Engineer: The target is a predicted transcriptional regulator from Oscillospiraceae: MAFYKRIKDLREDSDKTQKEIADYLGTCYQYYAVYEKGKSEISFERAIMLADYYNVSLDYIAERTDNKMGMCPALSKEQSEFLNTYSRLSERDKRLISSLMNEMEQQK

The starting nanobody is: QVQLQESGGGLVQAGGSLRLSCAASGSISSILMTGWYRQAPGKEREFVAAIFSDGSTNYADSVKGRFTISRDNAKNTVYLQMNSLKPEDTAVYYCAVYKRGPGGLGYWGQGTQVTVSS

Co-folded model of the target and the binder:
């Protein structure tokens, strides 16, 4: 029987009661409580609902990754730092950087 | 985007019946669950009933046997038939939908008042 222990951690980290999550799932508190104890298997559809609620990936709930956003391609430190800096730029500056990169590539 | 419109609330004597309607419009093809929730004055909003895309239903213990949730796919409308109403059923009733995507239950109606007199 599949047991997804991270759903308890996600709930506790969000300061939500089992009743609040059961209400979201459209079920009663007692049915939800047995999912957290591993005494009943949560359905795939309800696991998707929980992923949507907590804004995490299904891979994270299934313990296929420790990254809440899911499995990511391996990136160098340089690549990761570039993307982090880029993501913080204004939309105007993102367009400027993209235009510069395109111009530089074409001059080769 | 999903827009939800509740209707059918009102004043009814204890033992009476009402049928609530929740009409959905907009991006409705991916709705996976429609639920009814209620909030009495001074209390937290609570689950009442839900119907899933596969037709299965769940009910809060306090309403089992008295309330029936159903769906008319041709009208994109979910109904809550409320029989044997009690004064403790007095609340604002909200419908809400879940569709896949970040945010969970992100679509709620404005609510409809149900008042059950003794």

Analyst: All structures and effects on binding here are computed predictions, not measurements.

Engineer: Binder Gly104, in CDR3, grazes target Tyr24, Asp52 and Tyr53. What happens to affinity with Gly104→Tyr?

Analyst: Predicted affinity falls, so the starting design remains the baseline. No reliable pose emerges, but a rigid aromatic ring may be hard to accommodate here.

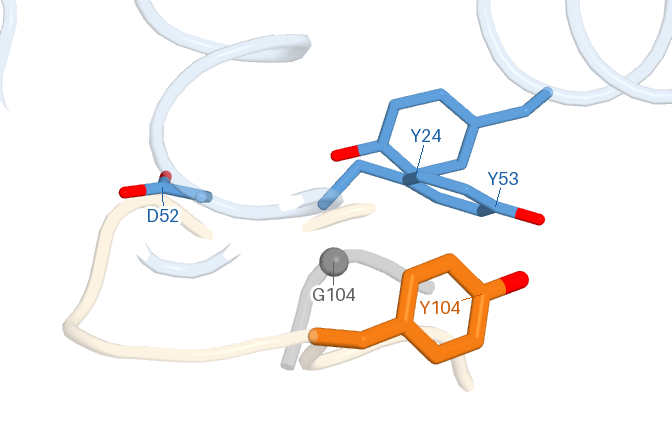
Gly104→Tyr beside target Tyr24, Asp52 and Tyr53, with the old side chain gray, the new one orange and target residues blue. Only one of the repeated predictions is pictured each time, with dashes for its possible hydrogen bonds; the description keeps to bonds found in a majority of the models.

Engineer: Binder Ser29, in CDR1, has no steady target contact. Does Ser29→Asp enhance affinity?

Analyst: No, predicted affinity is comparable, and serine stays. Aspartate finds no partner either, which probably explains the indifference, although binder Met33 loses its packing against target Gly26.

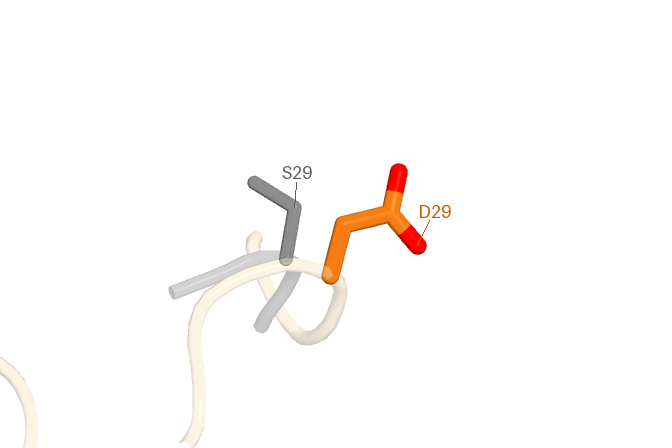
Ser29→Asp, with no target residue near enough to show.

Engineer: Binder Tyr98, in CDR3, rests against target Tyr24, Met49 and Asp52 and hydrogen-bonds to that aspartate. Does Tyr98→Glu tend to improve or spoil binding?

Analyst: It is predicted to spoil it badly, and we keep tyrosine. The variant cannot be placed with confidence. It probably suffers from losing the ring's packing and bringing a negative charge near target Asp52.

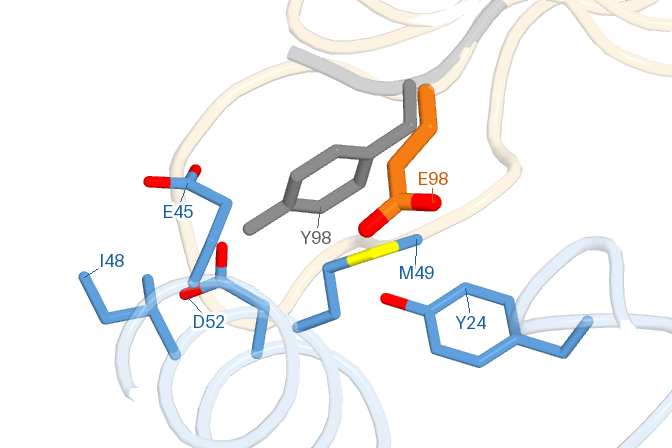
Tyr98→Glu overlaid on the earlier pose, near target Tyr24, Met49 and Asp52.

Engineer: Binder Ala50, in CDR2, sits against target Gly26. Might Ala50→Tyr bind more poorly?

Analyst: Yes, far poorer binding is expected, so alanine stays. There is no trustworthy pose. Glycine lets the target's backbone come very close, likely leaving room for a methyl group but not a ring.

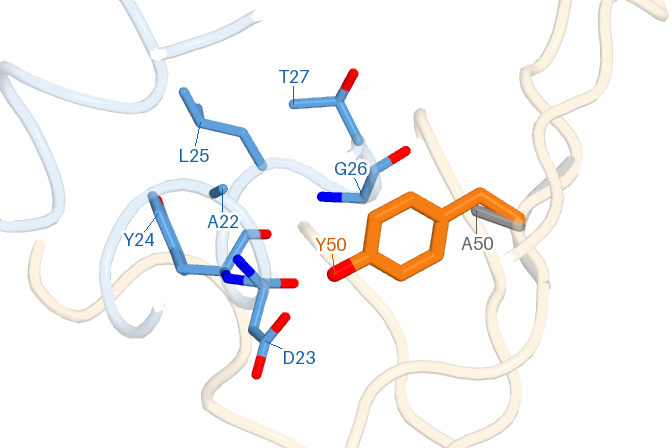
Ala50→Tyr overlaid on the earlier pose, along target Ala22 through Thr27.

Engineer: In the binder, CDR1 Leu32 brushes target Glu45, CDR2 Phe52 lightly touches target Leu25, Gly26 and Arg46, and CDR3 Gly106 has no stable contact. What does Leu32→Thr/Phe52→Tyr/Gly106→Ser do to affinity?

Analyst: Predicted affinity rises, and this variant becomes the baseline. Binder Thr32 hydrogen-bonds to target Glu45, and binder Tyr52 to the backbone of target Leu25. Binder Ser106 has no steady partner, and binder Met33 comes off target Gly26. The hydroxyls at positions 32 and 52 plausibly satisfy polar groups that the old side chains could not, but no single mutation can take the credit.

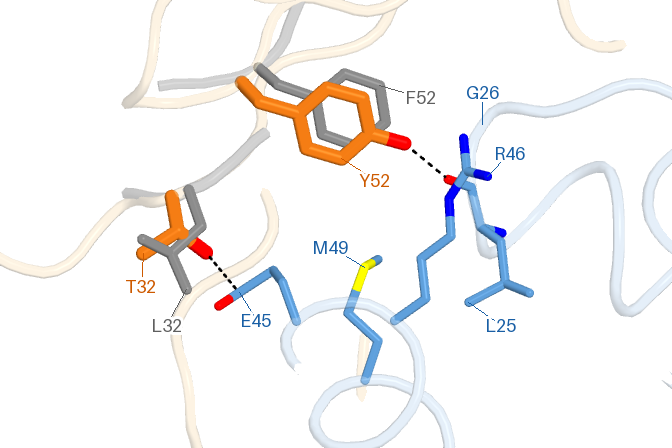
Phe52→Tyr and Leu32→Thr with target Leu25, Gly26, Glu45, Arg46 and Met49.

Engineer: Back at binder Ala50, which lies against target Gly26, does Ala50→Ile enhance affinity over the new baseline?

Analyst: No, predicted affinity is greatly diminished, with no dependable pose, and alanine stays. Both a branched aliphatic side chain and an aromatic one fare badly here, which suggests that size is the problem.

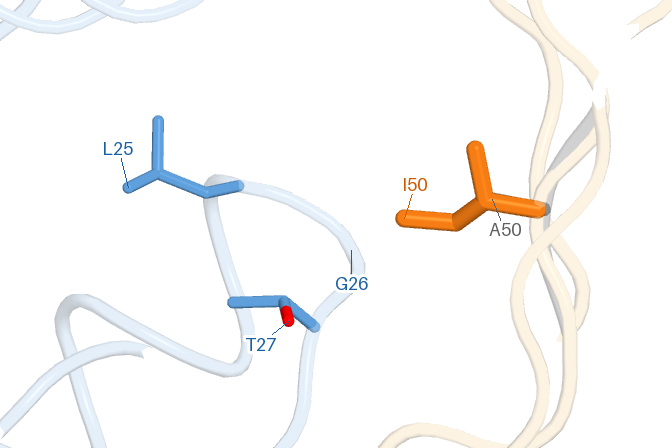
Ala50→Ile overlaid on the earlier pose, beside target Leu25, Gly26 and Thr27.

Engineer: Binder Leu105, in CDR3, leans on target Tyr24. Is Leu105→Lys likely to improve or spoil binding?

Analyst: It improves predicted binding and joins the baseline. The lysine makes no steady target contact, while binder Tyr52 gains packing against target Arg46. The contacts don't clearly explain the gain, though a positive charge may suit a surface bearing target Asp23 and Asp52.

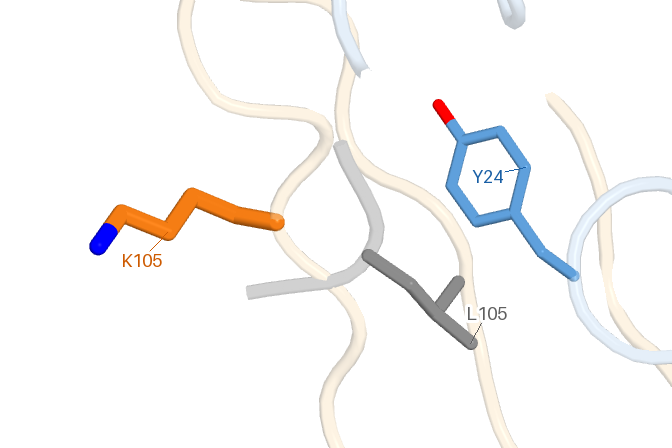
Leu105→Lys beside target Tyr24.

Engineer: Binder Tyr59, in CDR2, only just reaches target Tyr31. Might Tyr59→Arg weaken binding?

Analyst: No, binding is expected to be similar, and the baseline stands. Arginine makes the same glancing contact, suggesting a peripheral position. Elsewhere, binder Met33 regains target Gly26, and binder Gly103 loses a backbone hydrogen bond to target Asn55.

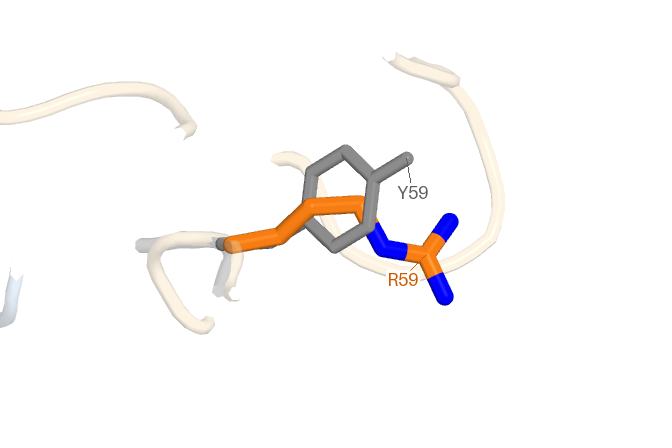
Tyr59→Arg, with no target residue close enough to draw.

Engineer: Binder Thr34, in CDR1, has no stable contact. In CDR3, Pro102 skims target Asp52 and Asn55, and binder Gly104 shares a backbone-to-backbone hydrogen bond with target Asp52. What happens with Thr34→Glu/Pro102→Tyr/Gly104→Ala?

Analyst: Computed affinity falls, and none of these is kept. Binder Glu34 finds no partner, binder Tyr102 meets target Asn55, and binder Ala104 keeps the backbone bond while touching target Tyr24 and Tyr53. Binder Tyr52 loses its packing with target Arg46. Replacing proline and glycine may disturb the loop's shape despite the added contacts, but the mutations' effects cannot be separated.

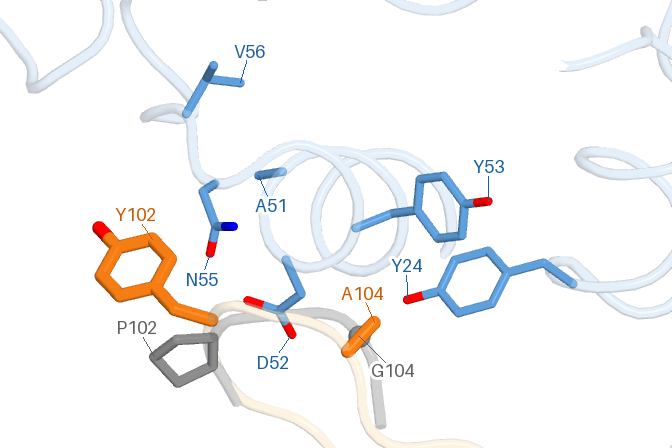
Gly104→Ala and Pro102→Tyr near target Tyr24, Asp52, Tyr53 and Asn55.

Engineer: Binder Arg100, in CDR3, lies against target Ile48. Does Arg100→Tyr show enhanced affinity?

Analyst: No, modelled affinity is diminished, so arginine stays. Tyrosine touches the same isoleucine, so packing alone doesn't explain it. The likely cost is losing a positive charge near target Glu45 and Asp52.

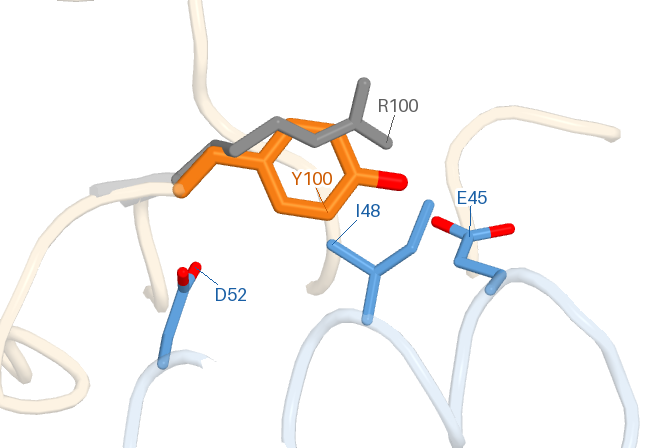
Arg100→Tyr with target Glu45, Ile48 and Asp52.

Engineer: Binder Asn58, in CDR2, hydrogen-bonds to the backbone of target Gly26. Binder Tyr98 still contacts target Tyr24, Met49 and Asp52, and the backbone of binder Gly103, in CDR3, bonds to target Asp52 and Asn55. Does Asn58→Glu/Tyr98→Gly/Gly103→Ser help or harm binding?

Analyst: It is predicted to harm it severely and is dropped. Without a credible pose, the new contacts are unknown. Stripping away the side chain at position 98 is a plausible cause, but either other mutation could contribute.

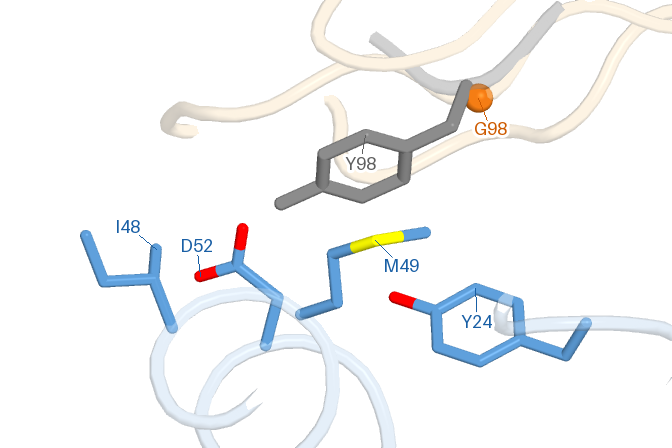
Tyr98→Gly overlaid on the earlier pose, near target Tyr24, Ile48, Met49 and Asp52.

Engineer: Binder Tyr52 now hydrogen-bonds to target Arg46 and the backbone of Leu25 and Gly26, and presses against target Glu45 and Arg46. Binder Asp54, in CDR2, sits near that glutamate, and the backbone of CDR3 Gly101 bonds to target Asp52. Might Tyr52→Asp/Asp54→Glu/Gly101→Val bind more poorly?

Analyst: Yes, much poorer binding is expected, with no reliable pose, and the baseline is unchanged. Aspartate probably cannot reach the tyrosine's partners, and it adds negative charge near target Glu45. Valine may also strain CDR3, so the blame cannot be assigned.

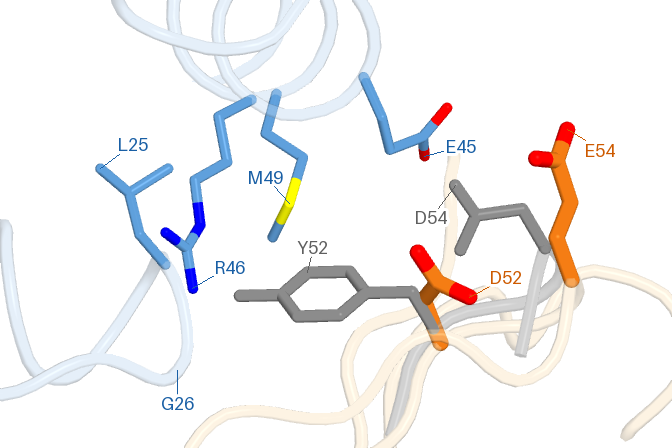
Tyr52→Asp and Asp54→Glu with target Leu25, Gly26, Glu45 and Arg46.

Engineer: Binder Thr32 now only grazes target Glu45. Binder Tyr98 holds target Tyr24, Met49 and Asp52, and binder Gly104 bonds to that aspartate's backbone. How does affinity respond to Thr32→Arg/Tyr98→Arg/Gly104→Met?

Analyst: Predicted affinity holds steady, and the variant is not adopted. Binder Arg32 forms salt bridges with target Glu45 and Asp52 and touches Met49. Binder Arg98 hydrogen-bonds to the backbone of target Asp23 and Tyr24 and lies against Tyr24 and Met49, while binder Met104 meets target Tyr24 and Tyr53.

Elsewhere, binder Met33 and Glu44 gain packing, but binder Ala50, Tyr52 and Arg100 lose some. Gains and losses may cancel. In this company at least, arginine's long side chain seems able to stand in for tyrosine at 98.

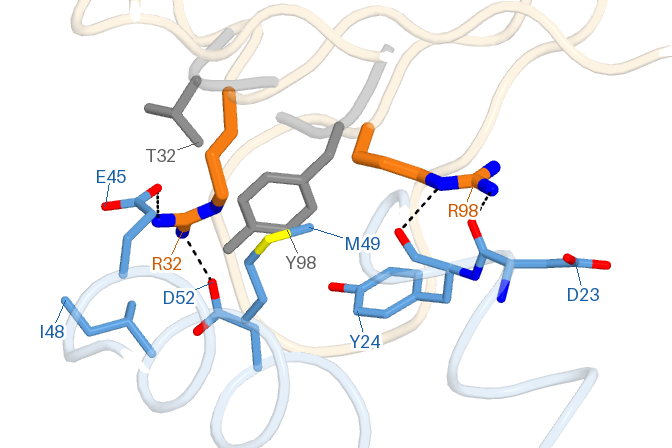
Tyr98→Arg and Thr32→Arg with target Asp23, Tyr24, Glu45, Met49 and Asp52.

Engineer: Binder Asp54 lies close to target Glu45, also an acid. Does Asp54→Leu enhance affinity?

Analyst: Yes, predicted affinity is enhanced, and leucine enters the baseline. It hardly touches the glutamate, so relief of charge repulsion is a likelier reason than its own packing. Binder Ser56 now hydrogen-bonds to target Glu45, and binder Tyr52 shifts its packing from target Arg46 to Leu25 and Met49. The gain comes even though binder Tyr98 loses its packing with target Met49 and its hydrogen bond to target Asp52.

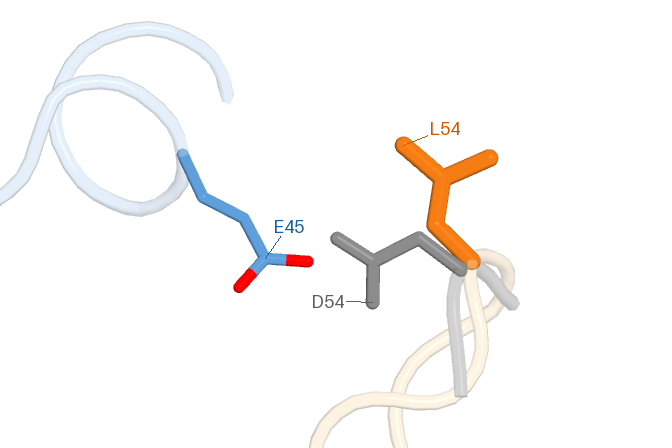
Asp54→Leu beside target Glu45, with the old binder overlaid on the new pose.

Engineer: Binder Thr32 now brushes target Met49. Binder Tyr52 hydrogen-bonds to target Leu25, Gly26 and Arg46 and nestles against Leu25, Glu45 and Met49. Binder Gly103 pairs backbone to backbone with target Tyr53. Does Thr32→Phe/Tyr52→Ala/Gly103→Lys tend to improve or spoil binding?

Analyst: It spoils predicted binding by a wide margin and is discarded. Binder Phe32 contacts target Tyr24 and Met49, and binder Lys103 keeps the backbone bond, but binder Ala52 merely grazes target Glu45. New contacts from binder Met33, Leu54 and Asn58 do not compensate. Losing the tyrosine's network is the likeliest cause, though this variant does not isolate it.

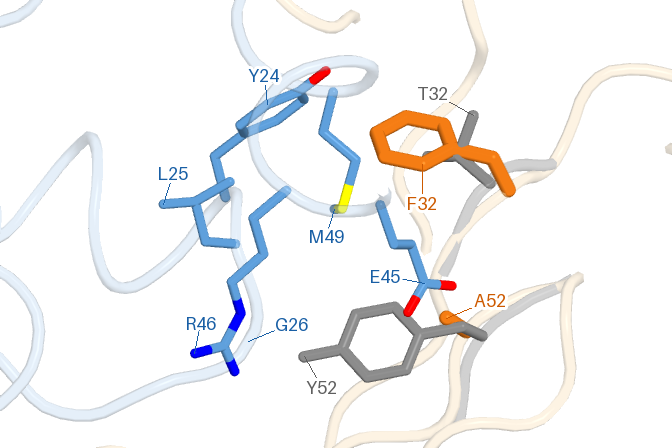
Tyr52→Ala and Thr32→Phe with target Tyr24, Leu25, Gly26, Glu45, Arg46 and Met49.

Engineer: Binder Gly104 now lightly touches target Tyr24 and Tyr53. Might Gly104→Arg bind more poorly?

Analyst: Yes, poorer binding is expected, so glycine stays. Arginine finds no lasting partner, binder Pro102 comes away from target Asn55, and binder Gly103 loses its backbone bond to target Tyr53. The mutation may shift the loop without offering any packing in return.

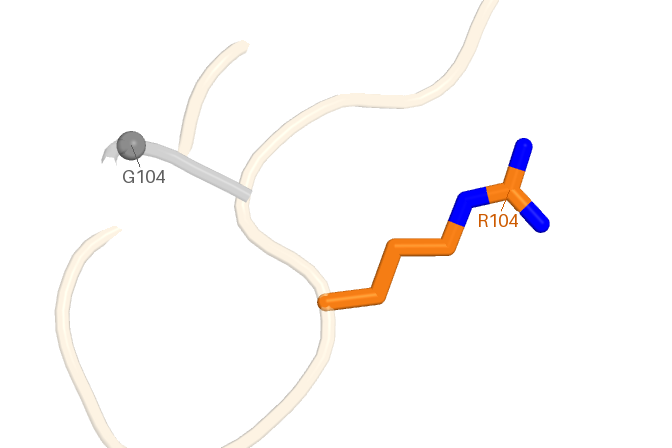
Gly104→Arg, with the old binder overlaid on the new pose and no target residue near enough to show.

Engineer: Which design is best overall?

Analyst: The one carrying Leu32→Thr/Phe52→Tyr/Asp54→Leu/Leu105→Lys/Gly106→Ser. It is predicted to bind far better than the start, with moderate confidence in its modelled interface.

Its sequence is: QVQLQESGGGLVQAGGSLRLSCAASGSISSITMTGWYRQAPGKEREFVAAIYSLGSTNYADSVKGRFTISRDNAKNTVYLQMNSLKPEDTAVYYCAVYKRGPGGKSYWGQGTQVTVSS

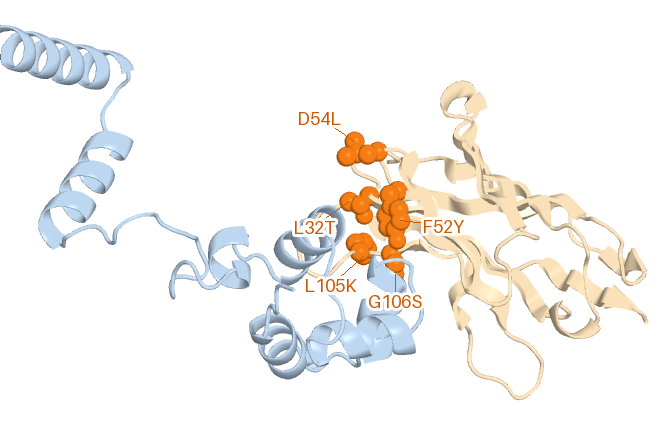
The final complex, with the target pale blue, the binder pale orange and side chains that differ from the start as orange spheres.

Engineer: What does this target want from a binder?

Analyst: The predictions favor a close fit along target Asp23 through Thr27. Binder Tyr52 supplies a ring for packing and a hydroxyl for hydrogen bonding, binder Asn58 bonds to the target's backbone, and binder position 50 should stay small. The framework contributes too, though these residues are never varied: binder Tyr37 and Arg45 engage target Asp23, binder Phe47 covers target Gly26 and Thr27, and binder Asp61 bonds to target Tyr31.

In CDR3, they favor a large side chain such as tyrosine at 98 against target Tyr24, arginine at 100 for a salt bridge with target Asp52, and lysine over leucine at 105. The backbone of binder Gly103 pairs with target Tyr53, and glycine is the safest choice at 104, although methionine is tolerated in one combination.

In the binder, they argue against bulk at 50, short side chains at 52, tyrosine or arginine at 104, and acidic residues facing target Glu45 or Asp52.